The target is the flagellar biosynthesis protein FliS from Hyphomicrobiales.

Target sequence: MYPRVANAAYRQANAAVAPTVALVRVYDELIVAMTQAVRAMEEGKHETCFARIQRVTTILRGLDCALDFERGGDIAERLHKVYNSYILQLHISYTRPDRVARYRRLMDGLRSLREAWVQVALEMRGG

Starting minibinder sequence: MLDEFIIGFVEIIILFLKILNTDDDKKAEKYIKELEDLLDKYDDNNPEARKLIKELKSEVEERKKKKKK

Modelled complex:
């Protein structure tokens, strides 16, 4: 007689949770690219740094373009401001002598946004 | 509704990330057309979306040129 292990455990959560989990993974991609940008910046690898920063700003532009203001209302408005503020701050901060520290703070802000989406996903699981 | 917003938002973003993460030029071109159609369905008068699509197409074309060398 074999125990029924794990099969029930990786049956999917509710379908409503999966989109929010996918969004958390998008933020992971942003944070990875930011980490790579900061490391390249510290190592003086300017081409790599520029490529990683462009990846971050491109993803942020994609996030901004994906907002539906009719369905999202206030949430979409706030995210729009956040994404555009980040894009601007990435440009401004790169020109500063303390750019590494500024980019680390921007990265911390992305981690906070990621955590907020994790909380949304947990609430959708029926917490 | 938050659920409808998140579902639509994620649909677009996942497609966008597929474009950014694939090395297969034919897949990238297919996904870009799908993204373009999807964005036009929500708002066909979005200059930032059109600019983004144009940039994605250009990046794929440049990548194709490098592979022919």
């Amino acid at each position: 007689m074999y125990p029924r292990v794990a099969n029930a455990a990786y049956r999917q959560a509710n379908a409503a949770v999966a989109p929010t989990v996918a969004l958390v993974r998008v933020y992971d991609e942003l944070i990875v690219a930011m980490t790579q940008a900061v490391r390249a910046m510290e190592e003086g690898k300017h081409e790599t740094c520029f490529a990683r920063i462009q990846r971050v700003t491109t993803i942020l532009r994609g996030l901004d373009c994906a907002l539906d203001f009719e369905r999202g209302g206030d949430i979409a408005e706030r995210l729009h401001k956040v994404y555009n503020s980040y894009i601007l701050q990435l440009h401004i901060s790169y020109t500063r002598p303390d750019r590494v520290a500024r980019y680390r703070r921007l990265m911390d802000g992305l981690r906070s946004l990621r955590e907020a989406w994790v909380q949304v996903a947990l609430e959708m699981r029926g917490g | 509704m938050l659920d409808e917003f998140i579902i639509g938002f994620v649909e677009i973003i996942i497609l966008f990330l597929k474009i950014l993460n694939t090395d297969d030029d034919k897949k990238a071109e297919k996904y870009i057309k799908e993204l373009e159609d999807l964005l036009d369905k929500y708002d066909d008068n979005n200059p930032e979306a059109r600019k983004l699509i144009k940039e994605l197409k250009s990046e794929v074309e440049e990548r194709k040129k490098k592979k022919k060398k």

All structures and binding outcomes here are computational predictions, and none was measured.

## Step 1: Leu17Met

With Leu17Met in the binder's first helix, the modelled interaction got much stronger. Leucine had rested against target Val26 and Ile59, and methionine kept those contacts while also reaching target Glu29. Its longer, unbranched side chain may have followed this surface more closely without giving up hydrophobic character. This design became the template, the best so far and the basis for further substitutions.

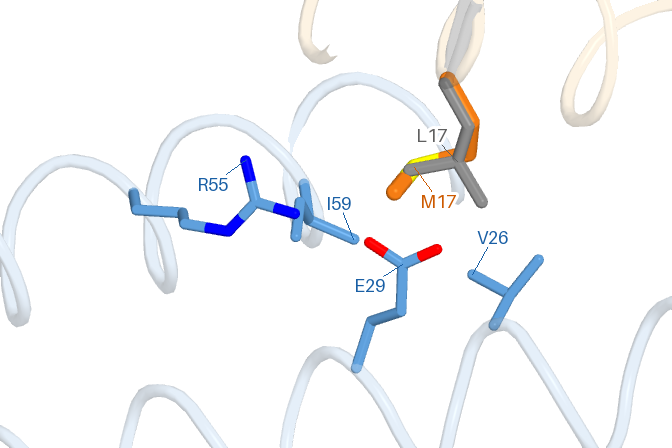
Leu17Met beside target Val26, Glu29, Arg55 and Ile59, with the old side chain gray, the new one orange and target residues blue. Here and below, any dashes link polar atoms that lie close in one sampled model; the discussion ignores those that don't recur across predictions.

## Step 2: Asn21Ser and Asn46Trp

Asn21Ser and Asn46Trp together sharply reduced predicted binding and were dropped. Binder Asn21, in helix 1, had hydrogen-bonded to target Glu29 and Arg55, while loop residue Asn46 only grazed target Cys65. The variant could not be placed reliably on FliS. Serine may have been too short for those bonds, or tryptophan too bulky for its site.

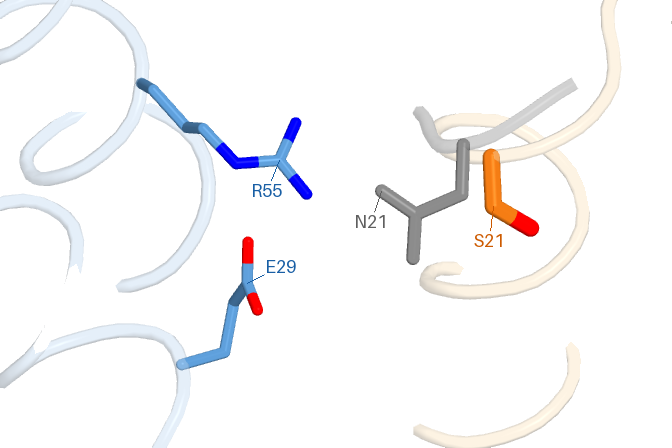
Asn21Ser with target Glu29 and Arg55.

## Step 3: Ile7Leu and Ile12Gln

The helix 1 pair Ile7Leu and Ile12Gln was computed to be strongly unfavorable, so the template stayed. Binder residue 7 moved from target Ala15 and Ala16 to Pro19, while residue 12 still met target Ala66, now with a polar side chain. Binder Phe9 gained target Trp117, but binder Asp3 and Ile6 lost their packing against target Ala16 and Thr20, respectively. The helix may have settled less well, though neither substitution can be singled out.

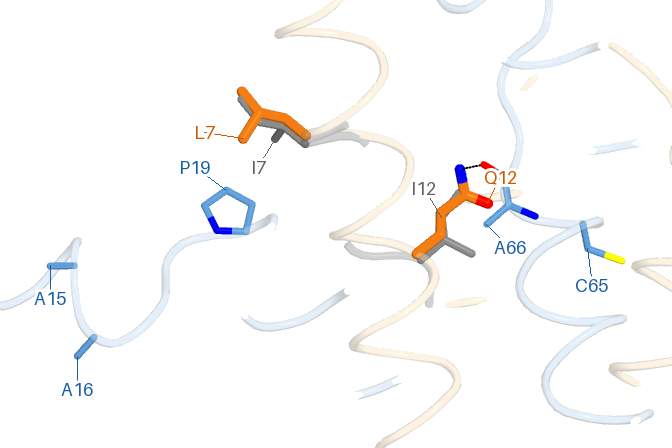
Ile7Leu and Ile12Gln with target Ala15, Ala16, Pro19, Cys65 and Ala66.

## Step 4: Phe5Tyr

Phe5Tyr made the modelled interface deteriorate badly and was discarded. In the template, this helix 1 ring nestled among target Leu67, Asp68, Arg71, Gly72, Ala76 and Leu79. Tyrosine gave no dependable binding geometry. Its added hydroxyl needs both room and a hydrogen-bond partner, and this pocket may not have provided them.

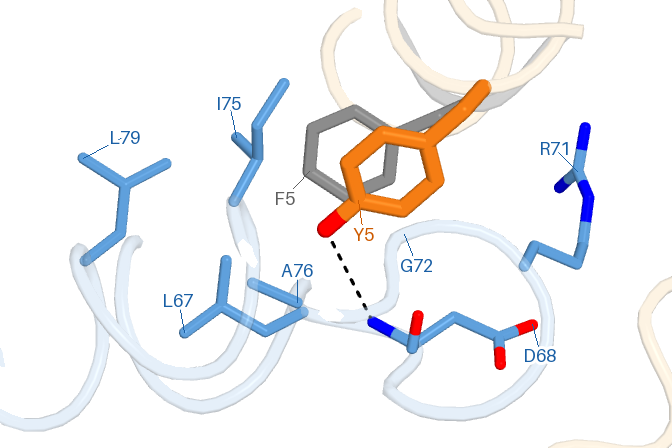
Phe5Tyr among target Leu67, Asp68, Arg71, Gly72, Ala76 and Leu79.

## Step 5: Leu52Glu

After Leu52Glu in helix 3, the modelled interaction was much weaker, and leucine was retained. It had lain against target Arg61 and Cys65, whereas the variant's placement was uncertain. Glutamate near an arginine can look attractive, but putting a charge into a packed site probably cost more than any pairing returned.

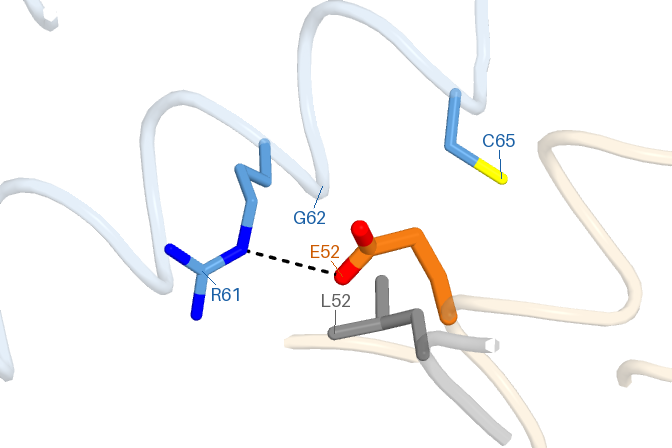
Leu52Glu near target Arg61, Gly62 and Cys65.

## Step 6: Phe5Leu

Phe5Leu greatly reduced predicted binding and was not kept. No reliable complex emerged to show how leucine sat in the pocket around target Leu67, Ala76 and Leu79. Since leucine is also nonpolar, hydrophobicity alone seemed insufficient, and the ring's size and flat shape probably mattered.

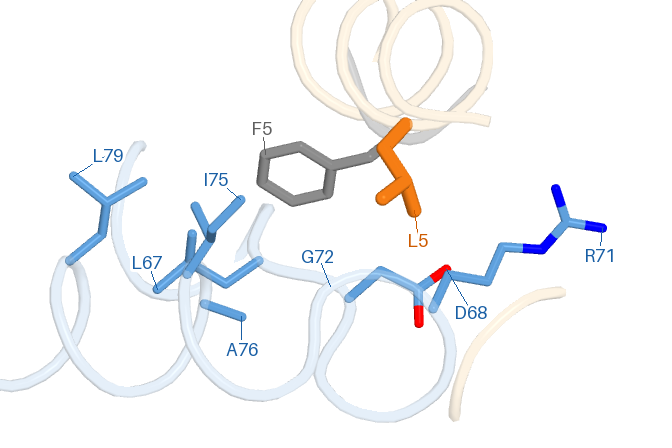
Phe5Leu among target Leu67, Arg71, Gly72, Ile75, Ala76 and Leu79.

## Step 7: Met1Ser

Met1Ser, at the binder's N-terminus, improved predicted binding and joined Met17 in the template. Both residues only brushed target Arg71, so the contacts did not explain the gain. Serine often stabilizes the start of a helix, which is one possible reason.

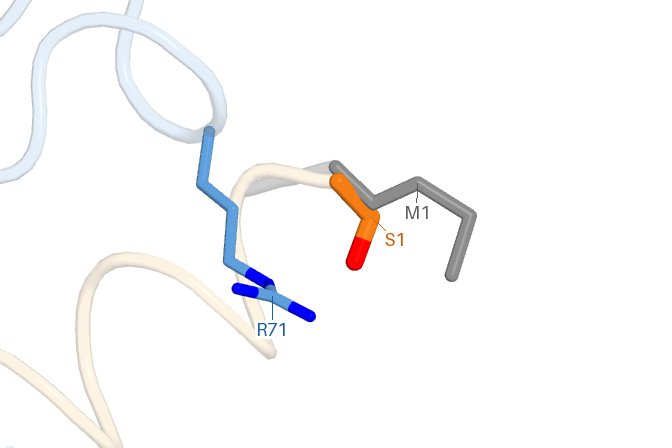
Met1Ser beside target Arg71.

## Step 8: Asp3Pro

Asp3Pro, early in helix 1, left predicted binding essentially unchanged and was not adopted. Aspartate had hydrogen-bonded to target Asn14 and touched Ala16; proline instead met target Gln12, Ala13 and Met124. Binder Glu4 gained a hydrogen bond to target Gln12, and binder Ile6 and Ile14 reached target Met124 and Ala22, respectively. Proline is often tolerated in a helix's first turn, and the exchanged contacts apparently balanced out.

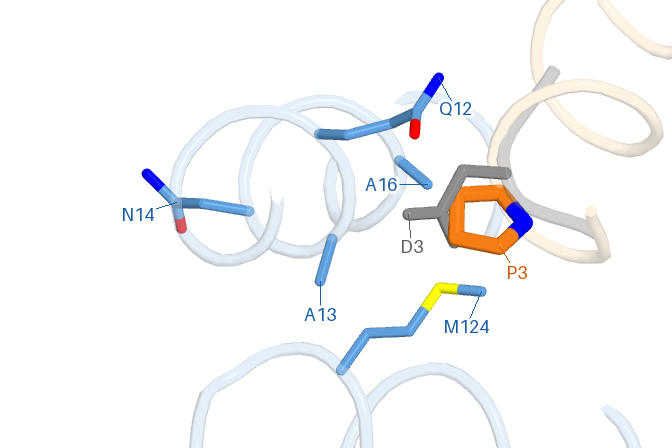
Asp3Pro with target Gln12, Ala13, Asn14, Ala16 and Met124.

## Step 9: Ser1Asn

Ser1Asn was computed to be about neutral, so Ser1 stayed. Asparagine likewise made only glancing contact with target Arg71, although binder Ile14 picked up target Ala22. Both small polar residues can cap a helix, which might explain their similar showing.

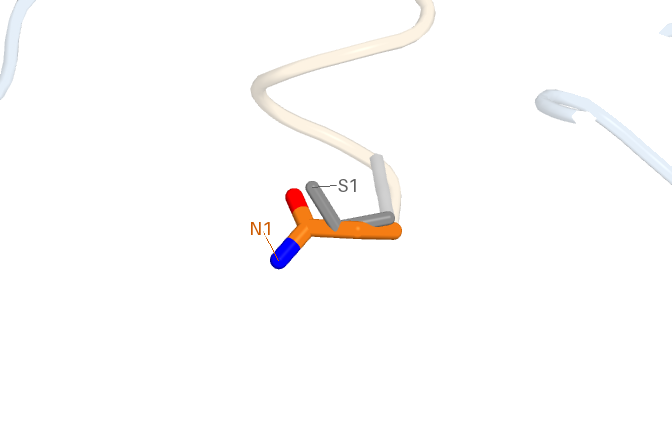
Ser1Asn, with no target residue near enough to be drawn.

## Step 10: Phe5Thr

With Phe5Thr, the modelled interaction got far weaker, and the template kept phenylalanine. The variant had no trustworthy docked arrangement. Small, polar threonine probably could not fill the space between target Leu67 and Leu79. Together with the tyrosine and leucine results, this suggested a pocket closely matched to a plain phenyl ring.

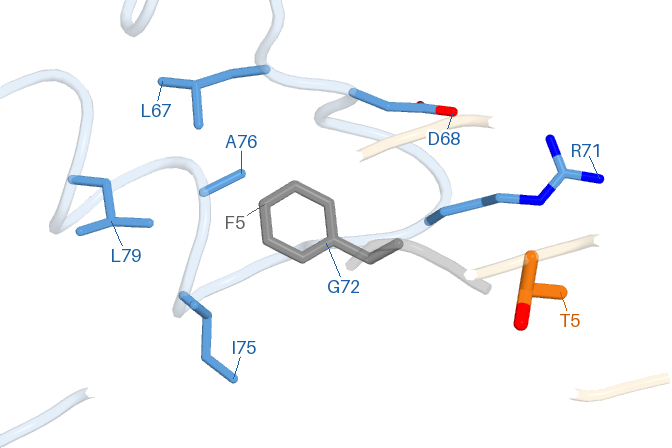
Phe5Thr laid onto the earlier design's pose, among target Leu67, Arg71, Gly72, Ala76 and Leu79.

## Step 11: Asp3Asn and Asp44Leu

When Asp3Asn and Asp44Leu were made together, the modelled interface improved, and both entered the template. Binder Asn3 stayed against target Ala16 but lost the hydrogen bond to target Asn14. In the binder's loop, Asp44 had made no consistent contact, whereas leucine lay against target Leu67 and Asp68. Binder Ile14 also gained target Ala22. Replacing a negative charge with nonpolar surface near target Asp68 is a plausible explanation, but neither substitution was tested alone.

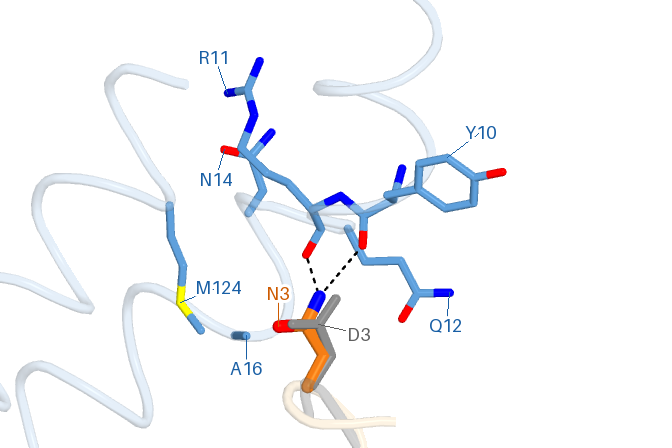
Asp3Asn with target Tyr10, Arg11, Gln12, Asn14, Ala16 and Met124.

## Step 12: Leu44Trp

Leu44Trp was expected to hurt binding considerably and was rejected. Leucine had contacted target Leu67 and Asp68, while tryptophan shifted to target Ala66 and Leu67 and hydrogen-bonded to the latter's backbone. The new bond did not rescue the design, perhaps because the large indole fitted awkwardly between the binder's loop and the target.

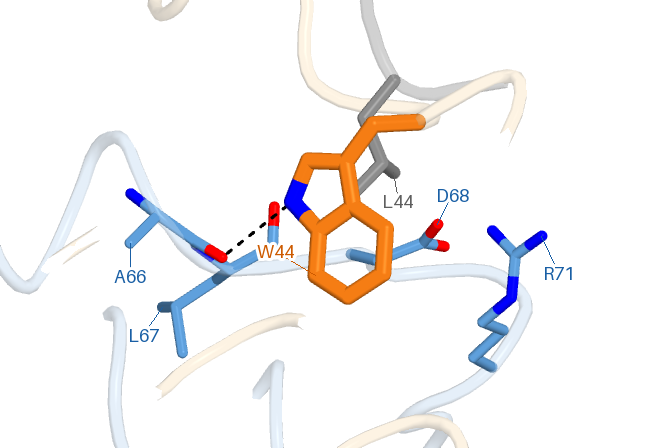
Leu44Trp, with the old binder laid onto the new pose, near target Ala66, Leu67, Asp68 and Arg71.

## Step 13: Asn3Lys and Glu48Lys

Asn3Lys with Glu48Lys left predicted binding about the same, and neither was carried forward. Binder Lys3 gave up target Ala16 and only skimmed Met124. In helix 3, residue 48 exchanged a salt bridge with target Arg61 for one with Asp64, also touching Cys65. Binder Ile6 gained target Met124 as binder Ile7 lost target Ala16. With both charges available on the target, the reversal at 48 apparently just changed partners.

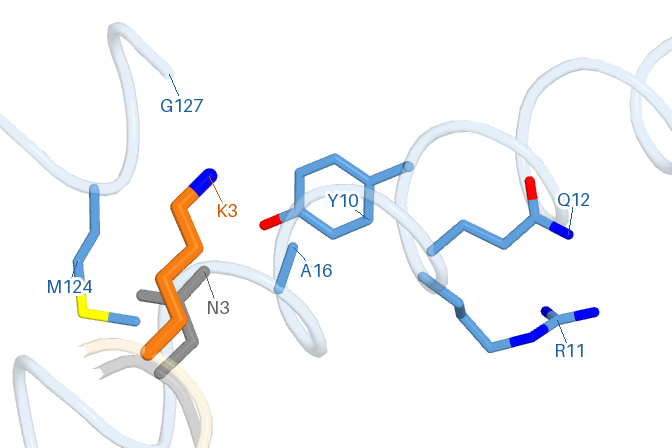
Asn3Lys with target Tyr10, Arg11, Gln12, Ala16, Met124 and Gly127.

## Step 14: Ile12Val and Glu48Met

Ile12Val plus Glu48Met made little difference to the modelled interaction, and the template stood. Valine preserved the contact with target Ala66 despite being shorter. Methionine gave up the salt bridge to target Arg61 and lay along target Asp64 and Cys65. That bridge therefore looked replaceable, although opposing effects of the two substitutions could not be excluded.

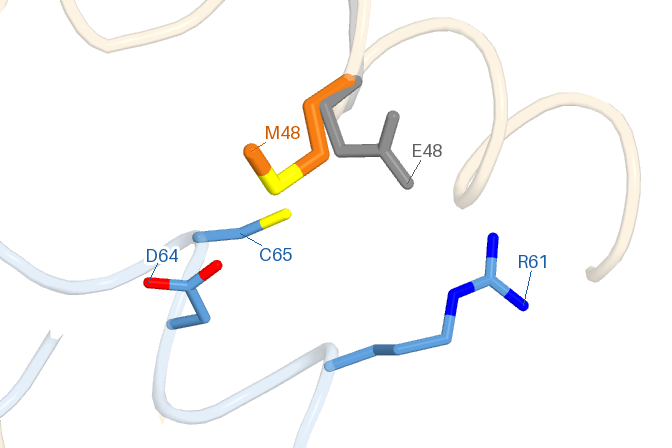
Glu48Met with target Arg61, Asp64 and Cys65.

## Step 15: Ile6Gln and Ala49Tyr

With Ile6Gln and Ala49Tyr, the modelled interface deteriorated severely, and both were set aside. Binder Ile6 in helix 1 had leaned on target Trp117, while Ala49 in helix 3 scarcely reached target Cys65. The variant's position on FliS was unresolved. A polar amide against the tryptophan, crowding by tyrosine, or both could have been responsible.

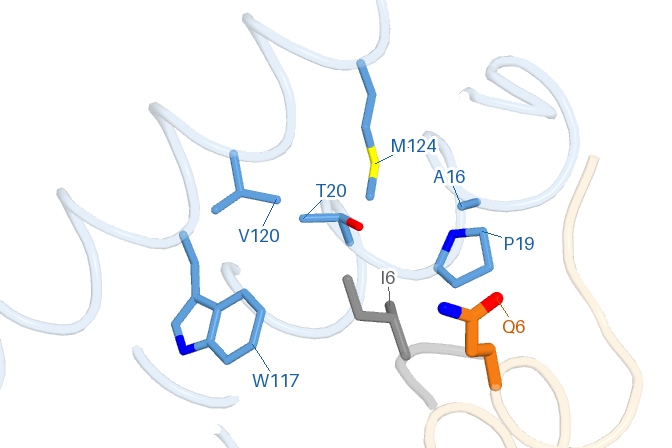
Ile6Gln laid onto the earlier design's pose, near target Pro19, Thr20, Trp117, Val120 and Met124.

## Step 16: Asn3Gln

After Asn3Gln, predicted binding was effectively unchanged, so Asn3 remained. The longer amide kept target Ala16 and restored a hydrogen bond to target Asn14, while binder Leu2 gained target Met124. Hydrogen bonds at an interface's edge compete with water, which may be why this one added little.

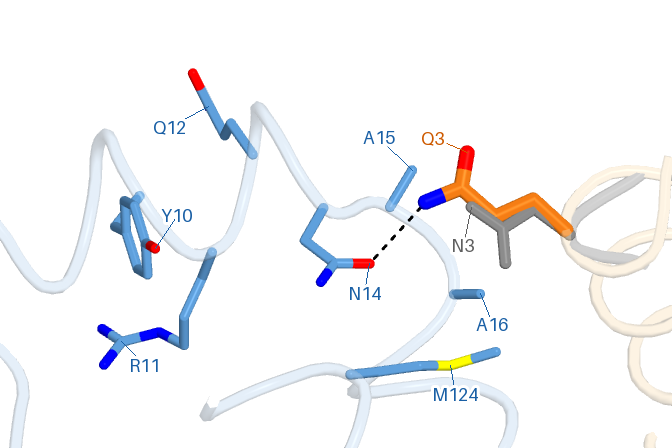
Asn3Gln with target Gln12, Asn14, Ala15, Ala16 and Met124.

## Step 17: Glu48Lys

On its own, Glu48Lys was computed to be neither favorable nor unfavorable, and it was not retained. The salt bridge again moved from target Arg61 to Asp64, with added contact at target Cys65. This supported the reading of step 13, that either charge could find a partner here.

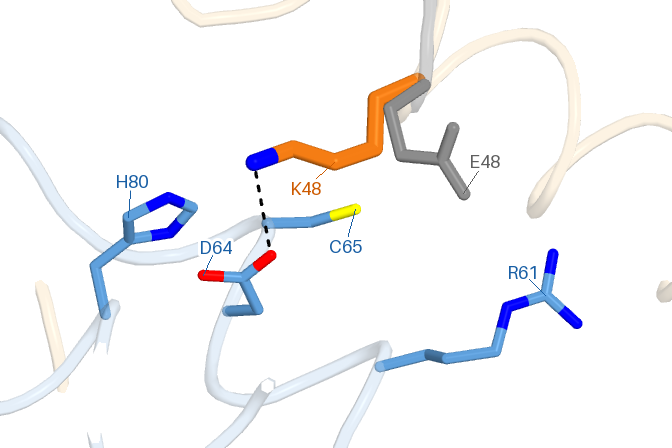
Glu48Lys with target Arg61, Asp64, Cys65 and His80.

## Step 18: Phe9Ile and Ile13Leu

Phe9Ile and Ile13Leu, in the middle of helix 1, made the modelled interaction much weaker and were dropped. Binder Phe9 had spanned target Leu23, Leu63, Ala66, Leu67 and Tyr83, of which isoleucine reached only Ala66. Binder Leu13 kept target Gly62 and Leu63 but lost Val26. Among nearby shifts, binder Val10 lost target Leu23, and binder Ile7 moved from target Ala15 and Ala16 to Pro19. An underfilled hydrophobic groove was the likely cause, though each substitution's share was unknown.

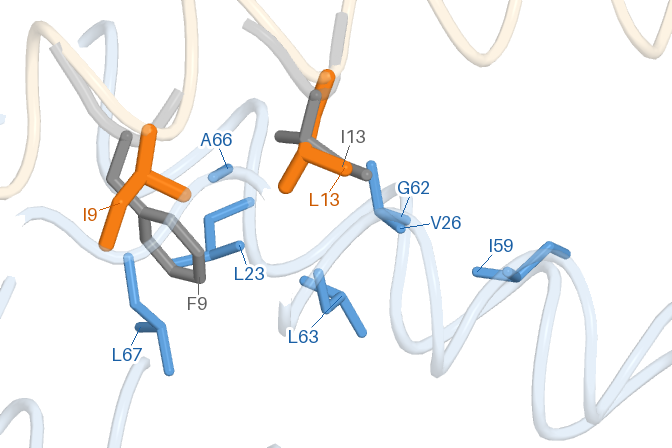
Phe9Ile and Ile13Leu with target Leu23, Val26, Gly62, Leu63, Ala66 and Leu67.

## Step 19: Asn3Gln and Lys51Phe

Combining Asn3Gln with Lys51Phe left predicted binding roughly level, and the template was kept. Binder Gln3 only grazed target Gln12 and Ala16, while binder Leu2 and Ile6 gained target Met124. In helix 3, phenylalanine removed a positive charge close to target Arg61 but hardly engaged that residue, suggesting the apparent repulsion had cost little.

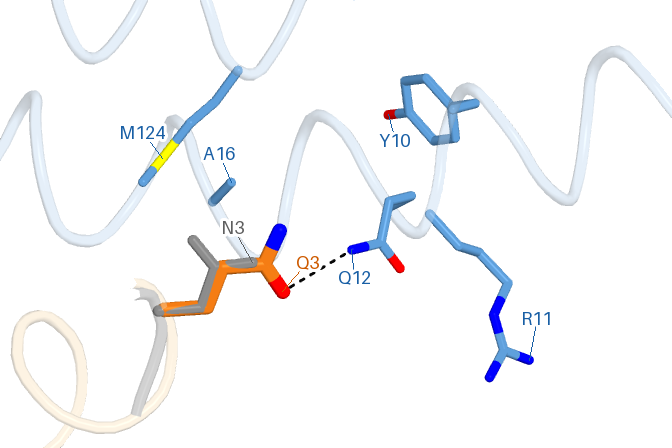
Asn3Gln with target Tyr10, Arg11, Gln12, Ala16 and Met124.

## What the predictions favored

The best design carried Met1Ser, Asp3Asn, Leu17Met and Asp44Leu. Its interface was modelled with confidence, and predicted binding was greatly improved over the start.

Final sequence: SLNEFIIGFVEIIILFMKILNTDDDKKAEKYIKELEDLLDKYDLNNPEARKLIKELKSEVEERKKKKKK

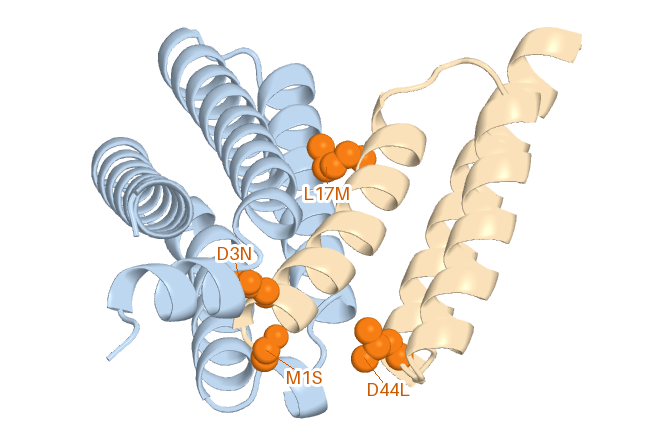
The final complex, with the target pale blue, the binder pale orange and side chains that differ from the start as orange spheres.

The predictions favored a closely fitted hydrophobic face on binder helix 1. Position 5 needed phenylalanine in the pocket around target Leu67 and Leu79, and position 17 did much better with methionine than leucine against target Val26, Glu29 and Ile59. Binder Ile6, Ile7, Phe9 and Ile13 supplied further nonpolar packing, and Asn21 supplied hydrogen bonds to target Glu29 and Arg55. These looked worth preserving, as did a nonpolar residue at 12, although the evidence came from paired substitutions.

Beside that helix, the models favored leucine at binder positions 44 and 52, and a small polar residue at position 1. Positions 3 and 48 accepted varied chemistry, and 51 tolerated phenylalanine in the pair tried. The predictions argued against shrinking or hydroxylating binder Phe5, reshaping Phe9 and Ile13 together, placing glutamate at 52, or putting a residue as bulky as tryptophan at 44.